A tryptophan in a loop, flanked by tyrosines, acidic residues and arginines, marked the binding site on the ribosomal protein S18-alanine N-acetyltransferase of Succinimonas. The binder was a 115-residue nanobody, numbered sequentially along its chain. All structures and binding effects described here were predicted by computation, not measured.

Target sequence: MHTVREFDFEKDQERFFNRIVWIENSCYRFPWARQVIQETLEPSPVRKCFLLLEDDSLSGISFYDTVLDEASLNKLSIIPERQGHGLGGILLREGMRILREKYGVARFFLDVRESNVPARRLYVSQGFTECGIRKNYYHAPQGYENAILMERIFPDEHDG

Starting nanobody: QVQLQESGGGLVQPGGSLRLSCAASGSISSGHTVGWYRQPPGKQREWVATILRSGGIVYADSVKGRFAISRDNAKNTVYLQMNDLKPEDTAVYYCNAYSGSFSSWGQGTQVTVSS

The predicted pose of the binder on its target:
Amino acid sequence: MHTVREFDFEKDQERFFNRIVWIENSCYRFPWARQVIQETLEPSPVRKCFLLLEDDSLSGISFYDTVLDEASLNKLSIIPERQGHGLGGILLREGMRILREKYGVARFFLDVRESNVPARRLYVSQGFTECGIRKNYYHAPQGYENAILMERIFPDEHDG
Amino acid sequence: QVQLQESGGGLVQPGGSLRLSCAASGSISSGHTVGWYRQPPGKQREWVATILRSGGIVYADSVKGRFAISRDNAKNTVYLQMNDLKPEDTAVYYCNAYSGSFSSWGQGTQVTVSS
């Protein structure tokens, strides 16, 4: 049984902070520092964080920046042993649903490493389309790697 | 790595104006969300304004209509124009550039509003 819900700093930080740091270090070659994670989880009108829970265990996390009807997905992580089971799609869909319903977001954007084929396939399967490239945006062991820009735009009910 | 430096702070009378700059060593104007924050004396850091990578802008209620954030891509610089300054705007002002790759803070610039 999985549940996706917004991170609540007062209720969740003590319980999940060390687990969130562990997820970041397990999923990324160039992880955010511990202090960056702490600052990102603090209450904010811009930053939003979503937890994916499997029977009370934290298996995934996503981070967004939001302004008006726009959101940018900054990270979406599933713990390594649970990857390949559709959980990334669940976290993305439910995170977007909450952002749309609670915060009025209609336009979603992201950057993804050009070489990250599994993530790019996930985003395409969730209705994102490629809309540009940022050259040499990501650090890589042998230099730099491009980012693929992707977007998903939900129609306003007044437009359609 | 992007390194950030704030400038433009100083002493100003109530009702006055200042323009803060957040200059970067790399490309922050088109690839990063940039926020301005402030830490009043003896208080916790509080959010002031943000400009998204897309150009979307949002302000804290306490500064709406008085402060304006803007971006100059050619100079890799984000500005905070502060008008109609009040004593309660006194703080160290920080900029933060943020993306999925990193988060970086500047060292801060002091703004003091006093008669």

Each mutant was made from, and compared with, the best design so far, called the parent.

## Mutant 1: G31->A

The binder's G31, in CDR1, hydrogen-bonded through its backbone to the target's Y137. When G31->A was modeled, the complex was destabilized, and the parent was kept. The mutant could not be placed reliably on the target, so no contacts explained the cost of the added methyl group.

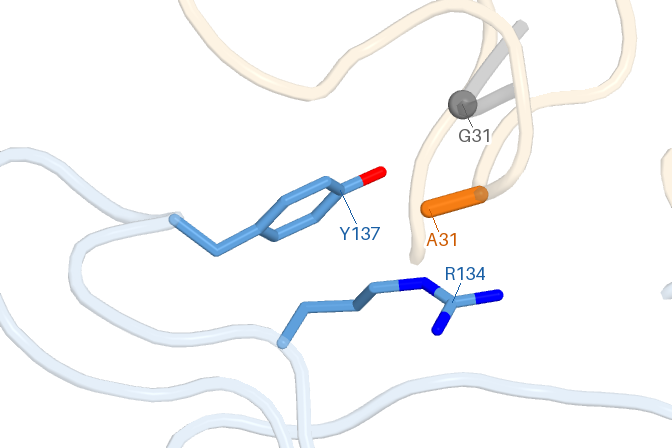
G31->A beside the target's R134 and Y137, with the old side chain gray, the new one orange and target residues blue. Here and below, any dashes link polar atoms that lie close in one sampled model; the text goes by what most predictions agree on, which may be fewer bonds.

## Mutant 2: G31->D

G31->D put a carboxylate on the same residue, whose backbone bonded to the target's Y137. Benchmarked against the parent, this mutant ranked lower for predicted binding and was dropped. Its placement was also uncertain, so there was no sign that the acid paired with the target's nearby R134.

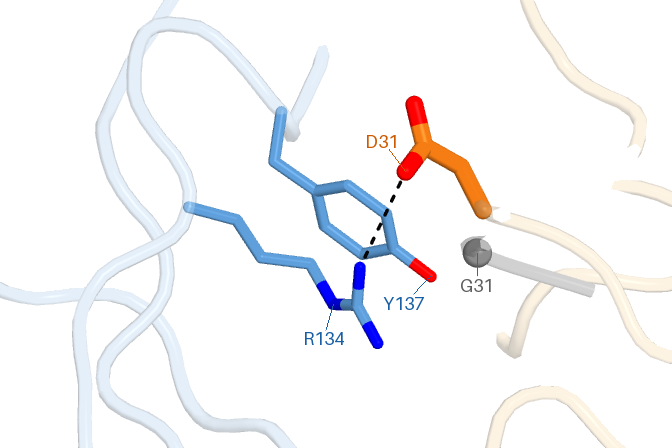
G31->D beside the target's R134 and Y137.

## Mutant 3: I28->D and G100->D

The binder's I28, in CDR1, had no consistent partner, while G100, in CDR3, made a backbone hydrogen bond to the target's K75. The double mutant was predicted to bind more tightly and became the parent.

D100 kept that bond and rested against the target's K75 and Y138, while D28 grazed its N136. The added contact and an acid near a lysine may have outweighed hydrogen bonds lost at the binder's S30, G31 and W105, though neither substitution was tested alone.

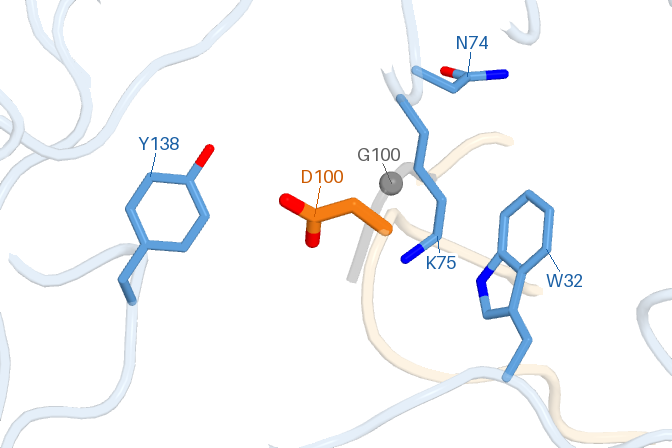
G100->D among the target's W32, N74, K75 and Y138.

## Mutant 4: S103->Y

S103->Y enlarged a CDR3 serine that lay against V36 on a target helix. The computed outcome was positive for binding, and the substitution was carried forward.

The tyrosine covered the target's V36 and T40 and hydrogen-bonded to its E39, and the binder's W105 regained its own bond to E39. A ring tipped with a hydroxyl probably suited this partly nonpolar, partly polar surface better than a short serine.

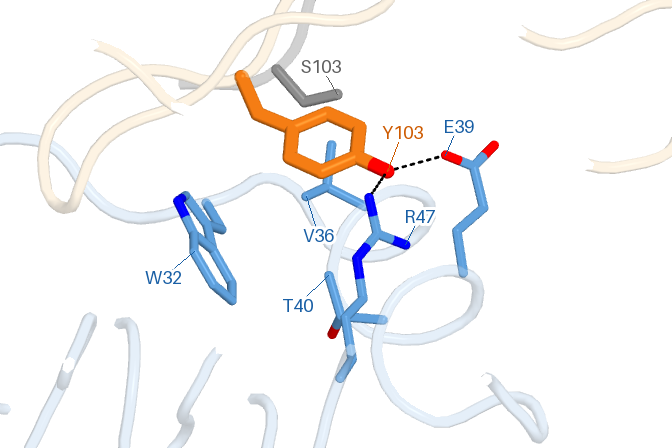
S103->Y among the target's W32, V36, E39, T40 and R47.

## Mutant 5: T50->N and G56->R

In CDR2, T50 sat against the target's V46, and G56 brushed its V67 and E70. Relative to the parent, predicted binding deteriorated sharply, and both substitutions were discarded. No dependable binding position emerged. Asparagine lacks the methyl group with which threonine can meet a valine, a plausible cost, but the paired change left the cause open.

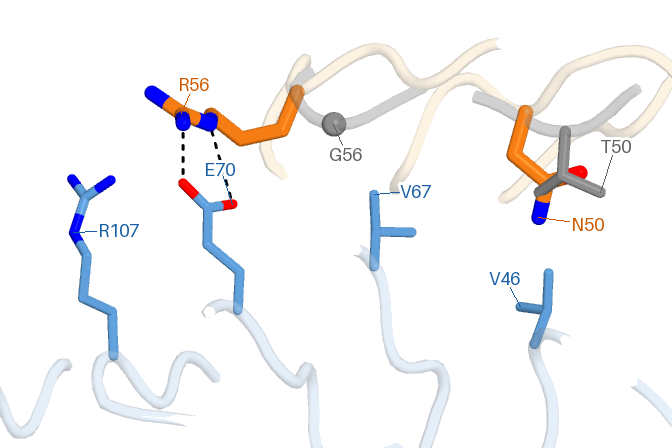
T50->N and G56->R near the target's V46, V67, E70 and R107.

## Mutant 6: H32->Y and S99->T

The binder's H32, in CDR1, only grazed the target's Y137, and S99, in CDR3, made a backbone hydrogen bond to the target's W32. The pair was predicted to be beneficial and entered the parent.

T99 kept the bond and gained contact with Y137, while the binder's Y32 remained at the fringe of that ring. Threonine's extra methyl group offered a likely explanation, although the credit could not be divided. The binder's R53 also drew near the target's like-charged R134.

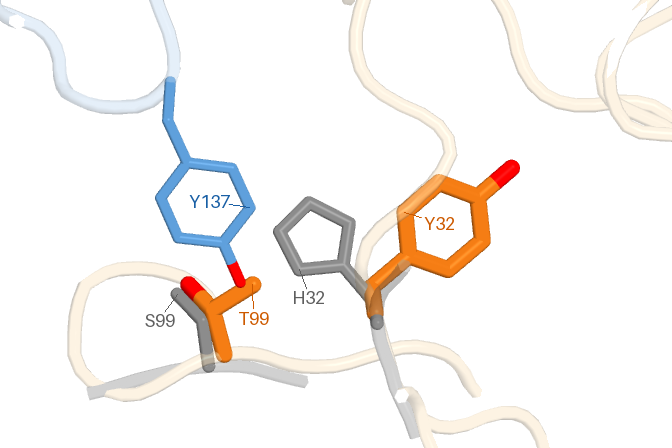
H32->Y and S99->T beside the target's Y137.

## Mutant 7: L52->R

The CDR2 residue L52 lay against the target's D65 and V67. When L52->R was modeled, the complex was strongly destabilized, and the leucine stayed. The mutant found no reliable orientation. Nearby target acids might have favored a positive charge, but arginine was perhaps too long for this position.

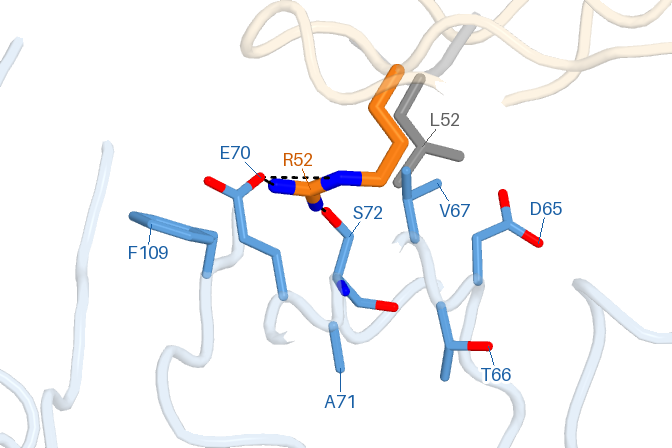
L52->R near the target's D65, V67, E70, S72 and F109.

## Mutant 8: T50->D and T99->D

The binder's T50 touched the target's V46, while T99 touched its Y137 and bonded through the backbone to its W32. Against the parent, the double mutant ranked far lower for predicted binding and was rejected.

Its placement was unresolved. Both substitutions put charge where threonine had met a nonpolar or aromatic surface, probably at a cost in shedding water. Both replacements of T50 had now fared badly, though neither had been made alone.

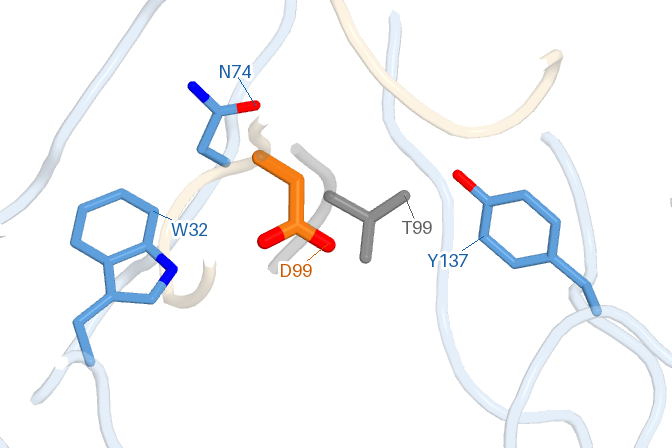
T99->D, laid onto the parent's pose, near the target's W32, N74 and Y137.

## Mutant 9: S29->I and G56->R

S29, in CDR1, rested on the target's Y137, and G56, in CDR2, skimmed its V67 and E70. The mutant was expected to bind less tightly than the parent and was set aside.

R56 lay along the target's V67 and L68 and formed salt bridges with D69 and E70, though it approached the positive R107. I29 made no lasting contact, and the binder's Y37 lost its bond to the target's R47. These losses, or repulsion from R107, may have outweighed the salt bridges and small gains elsewhere.

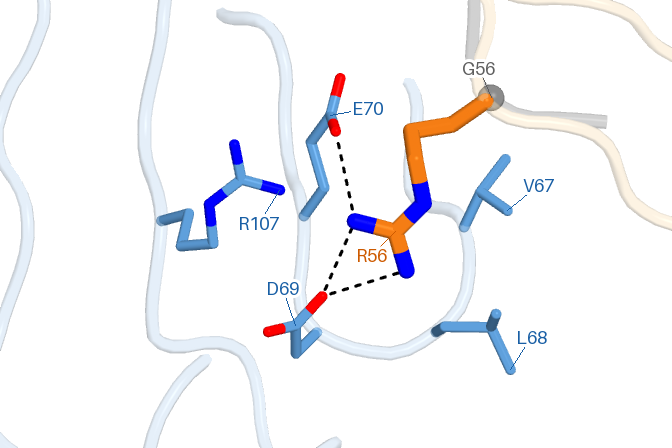
G56->R among the target's V67, L68, D69, E70 and R107.

## Mutant 10: G31->Q and R53->E

In this parent, the backbone of G31 again bonded to the target's Y137. R53, in CDR2, formed a salt bridge with the target's D111 and hydrogen bonds to N74 and the L73 backbone, while lying near R134. The computed outcome was strongly negative for binding, and the parent stood.

Q31 kept the backbone bond and added a hydrogen bond to R134. E53 touched R134 but lost the arginine's bonds and faced the like charge of D111. This charge reversal was the likelier culprit, although it was not isolated.

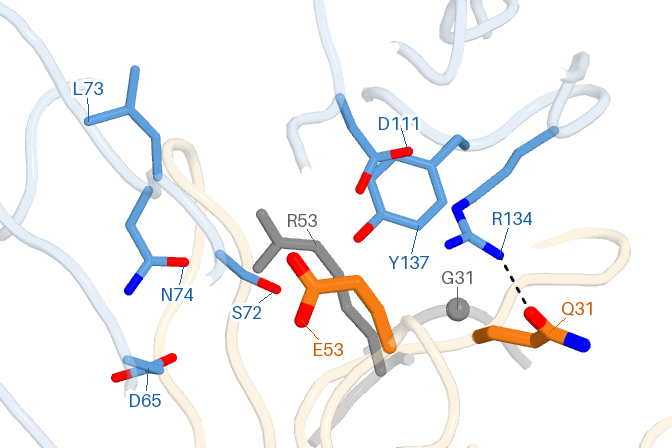
G31->Q and R53->E near the target's L73, N74, D111, R134 and Y137.

## Mutant 11: S54->Y and S101->K

S54, in CDR2, hydrogen-bonded to the target's E70, and S101, in CDR3, lightly touched its F30 and Y138. Predicted binding deteriorated, and neither substitution was kept.

Y54 gave up E70 to reach the target's S72, F109, L110, D111 and L149, and K101 met its Y137 and Y138. Meanwhile the binder's T99 lost its hold on the target's W32 and Y137, and D100 lost its bond to K75. The larger side chains apparently gained contacts at the expense of more useful ones.

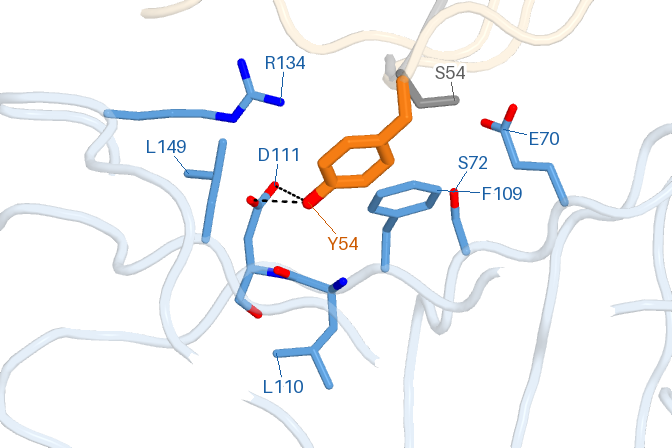
S54->Y among the target's E70, S72, F109, L110, D111, R134 and L149.

## Mutant 12: G31->L

G31->L placed a branched nonpolar side chain on the CDR1 glycine whose backbone bonded to the target's Y137. The prediction was strongly beneficial, and this mutant became the parent.

L31 itself had no steady partner, but the nanobody shifted on the target. The binder's Y32 now met D111, T33 met D65, and N96 bonded to R47, while the binder's Y37, L52 and R53 each gave up some contact. The gain presumably came from this repositioning. The contacts did not explain why leucine helped when alanine and aspartate, tried on an earlier parent, had not.

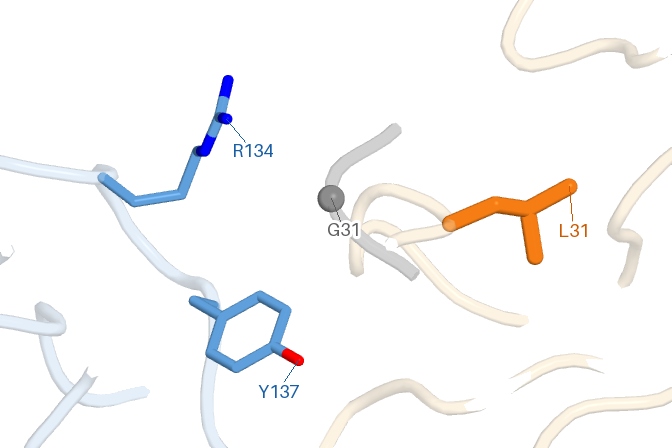
G31->L beside the target's R134 and Y137.

## Mutant 13: Y98->R

The CDR3 residue Y98 lay against the target's N74 and hydrogen-bonded to its backbone. With Y98->R, the modeled complex was greatly destabilized, so the tyrosine was retained.

R98 formed a salt bridge with the target's D65 but pressed against its positive R47. The binder's N96 lost its bond to R47, and D100 lost bonds to Y137 and H139. The salt bridge probably could not repay the repulsion and the disturbance of CDR3.

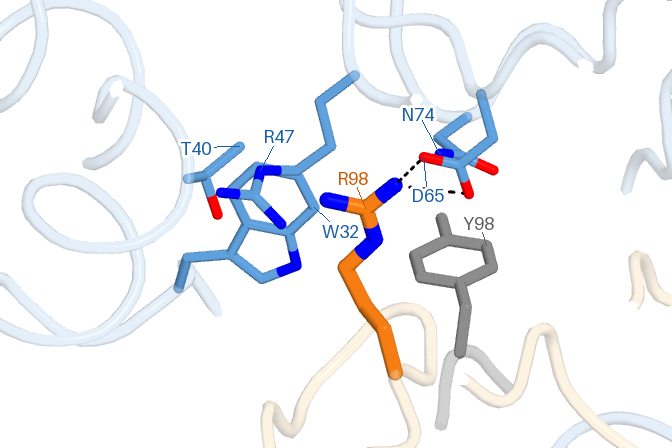
Y98->R among the target's W32, T40, R47, D65 and N74.

## Mutant 14: N96->D

N96->D added a negative charge to the CDR3 asparagine that hydrogen-bonded to the target's R47. The mutant ranked far below the parent for predicted binding and was discarded. A salt bridge had been chemically plausible, but no trustworthy complex was obtained. With the target's D65 also nearby, a neutral amide may have been easier to accommodate.

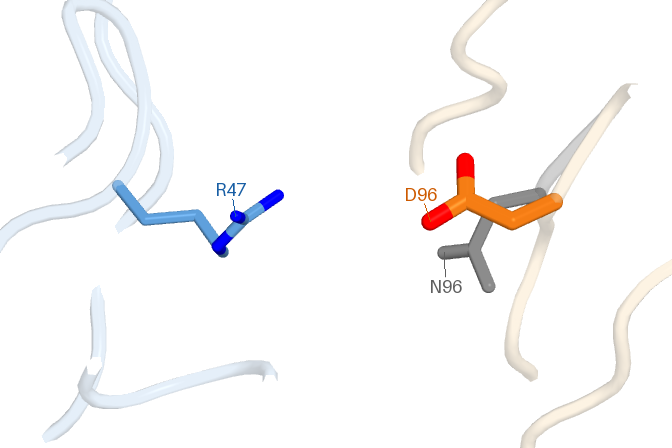
N96->D beside the target's R47.

## Mutant 15: N96->W and D100->N

The binder's N96 bonded to the target's R47. D100 touched its Y138 and hydrogen-bonded to H139 and, through the backbone, to Y137. The double mutant was predicted to bind far less tightly, and the parent remained.

W96 lost the R47 bond and only skimmed D65, although the binder's Y37 picked up R47. N100 kept just the backbone bond to Y137. Both positions had surrendered polar contacts, so either could have accounted for the decline.

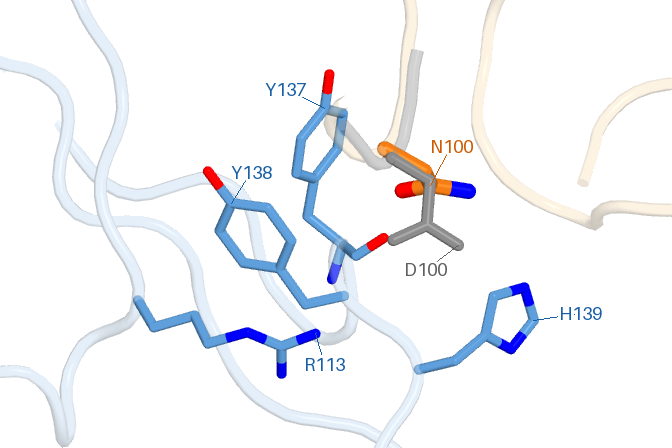
D100->N near the target's R113, Y137, Y138 and H139.

## Mutant 16: L52->S and G56->R

In CDR2, L52 now rested on the target's V67 and E70, which G56 touched only lightly. The computed outcome was positive for binding, and both substitutions were adopted.

S52 kept the V67 contact and hydrogen-bonded to E70. R56 lay across both residues and formed a salt bridge with D69, despite the nearby R107. The binder's R53 and V58 also gained contact with the target's F109 and L68, respectively. The smaller serine may have made room for the arginine, but G56->R was never tried alone, and its earlier appearances had involved different partners and a different parent.

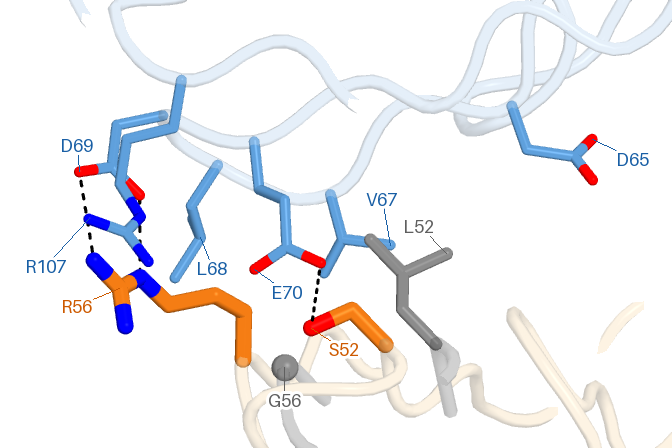
L52->S and G56->R among the target's D65, V67, L68, D69, E70 and R107.

## What the target favored

Mutant 16 was the best design overall, with a confidently modeled interface and predicted binding far better than at the start. It carried I28->D, G31->L, H32->Y, L52->S, G56->R, S99->T, G100->D and S103->Y.

Final nanobody: QVQLQESGGGLVQPGGSLRLSCAASGSDSSLYTVGWYRQPPGKQREWVATISRSGRIVYADSVKGRFAISRDNAKNTVYLQMNDLKPEDTAVYYCNAYTDSFYSWGQGTQVTVSS

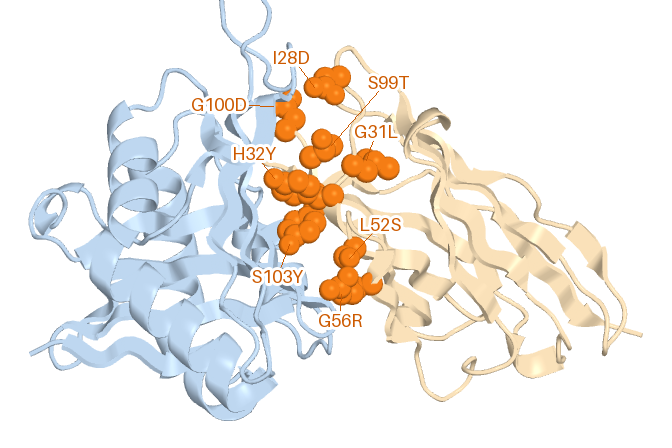
The final complex, with the target pale blue, the binder pale orange and the side chains that differ from the start as orange spheres.

The predictions favored an aromatic CDR3, with Y98 against the target's N74, F102 against its F30 and W32, and Y103 finally spanning its W32, V36, R47 and D65. Compact polar residues completed this loop: neutral N96 for the target's R47, T99 for Y137 and acidic D100 for H139. In CDR1, leucine was preferred at 31, apparently for its indirect effect on the fit, while Y32 met the target's D111 and R134.

In CDR2, the models favored threonine at 50 against the target's V46, serines at 52 and 54 bonding to E70, and arginines at 53 and 56, the latter reaching D69. Much of that evidence came from paired substitutions.

The clearest changes to avoid were arginine at 52 or 98 and aspartate at 96, and, less certainly, replacing T50 or reversing the charge at 53. Because the site mixed acids with arginines, a nearby opposite charge did not by itself ensure better predicted binding, and new contacts tended to disappoint when they displaced those already made by CDR3.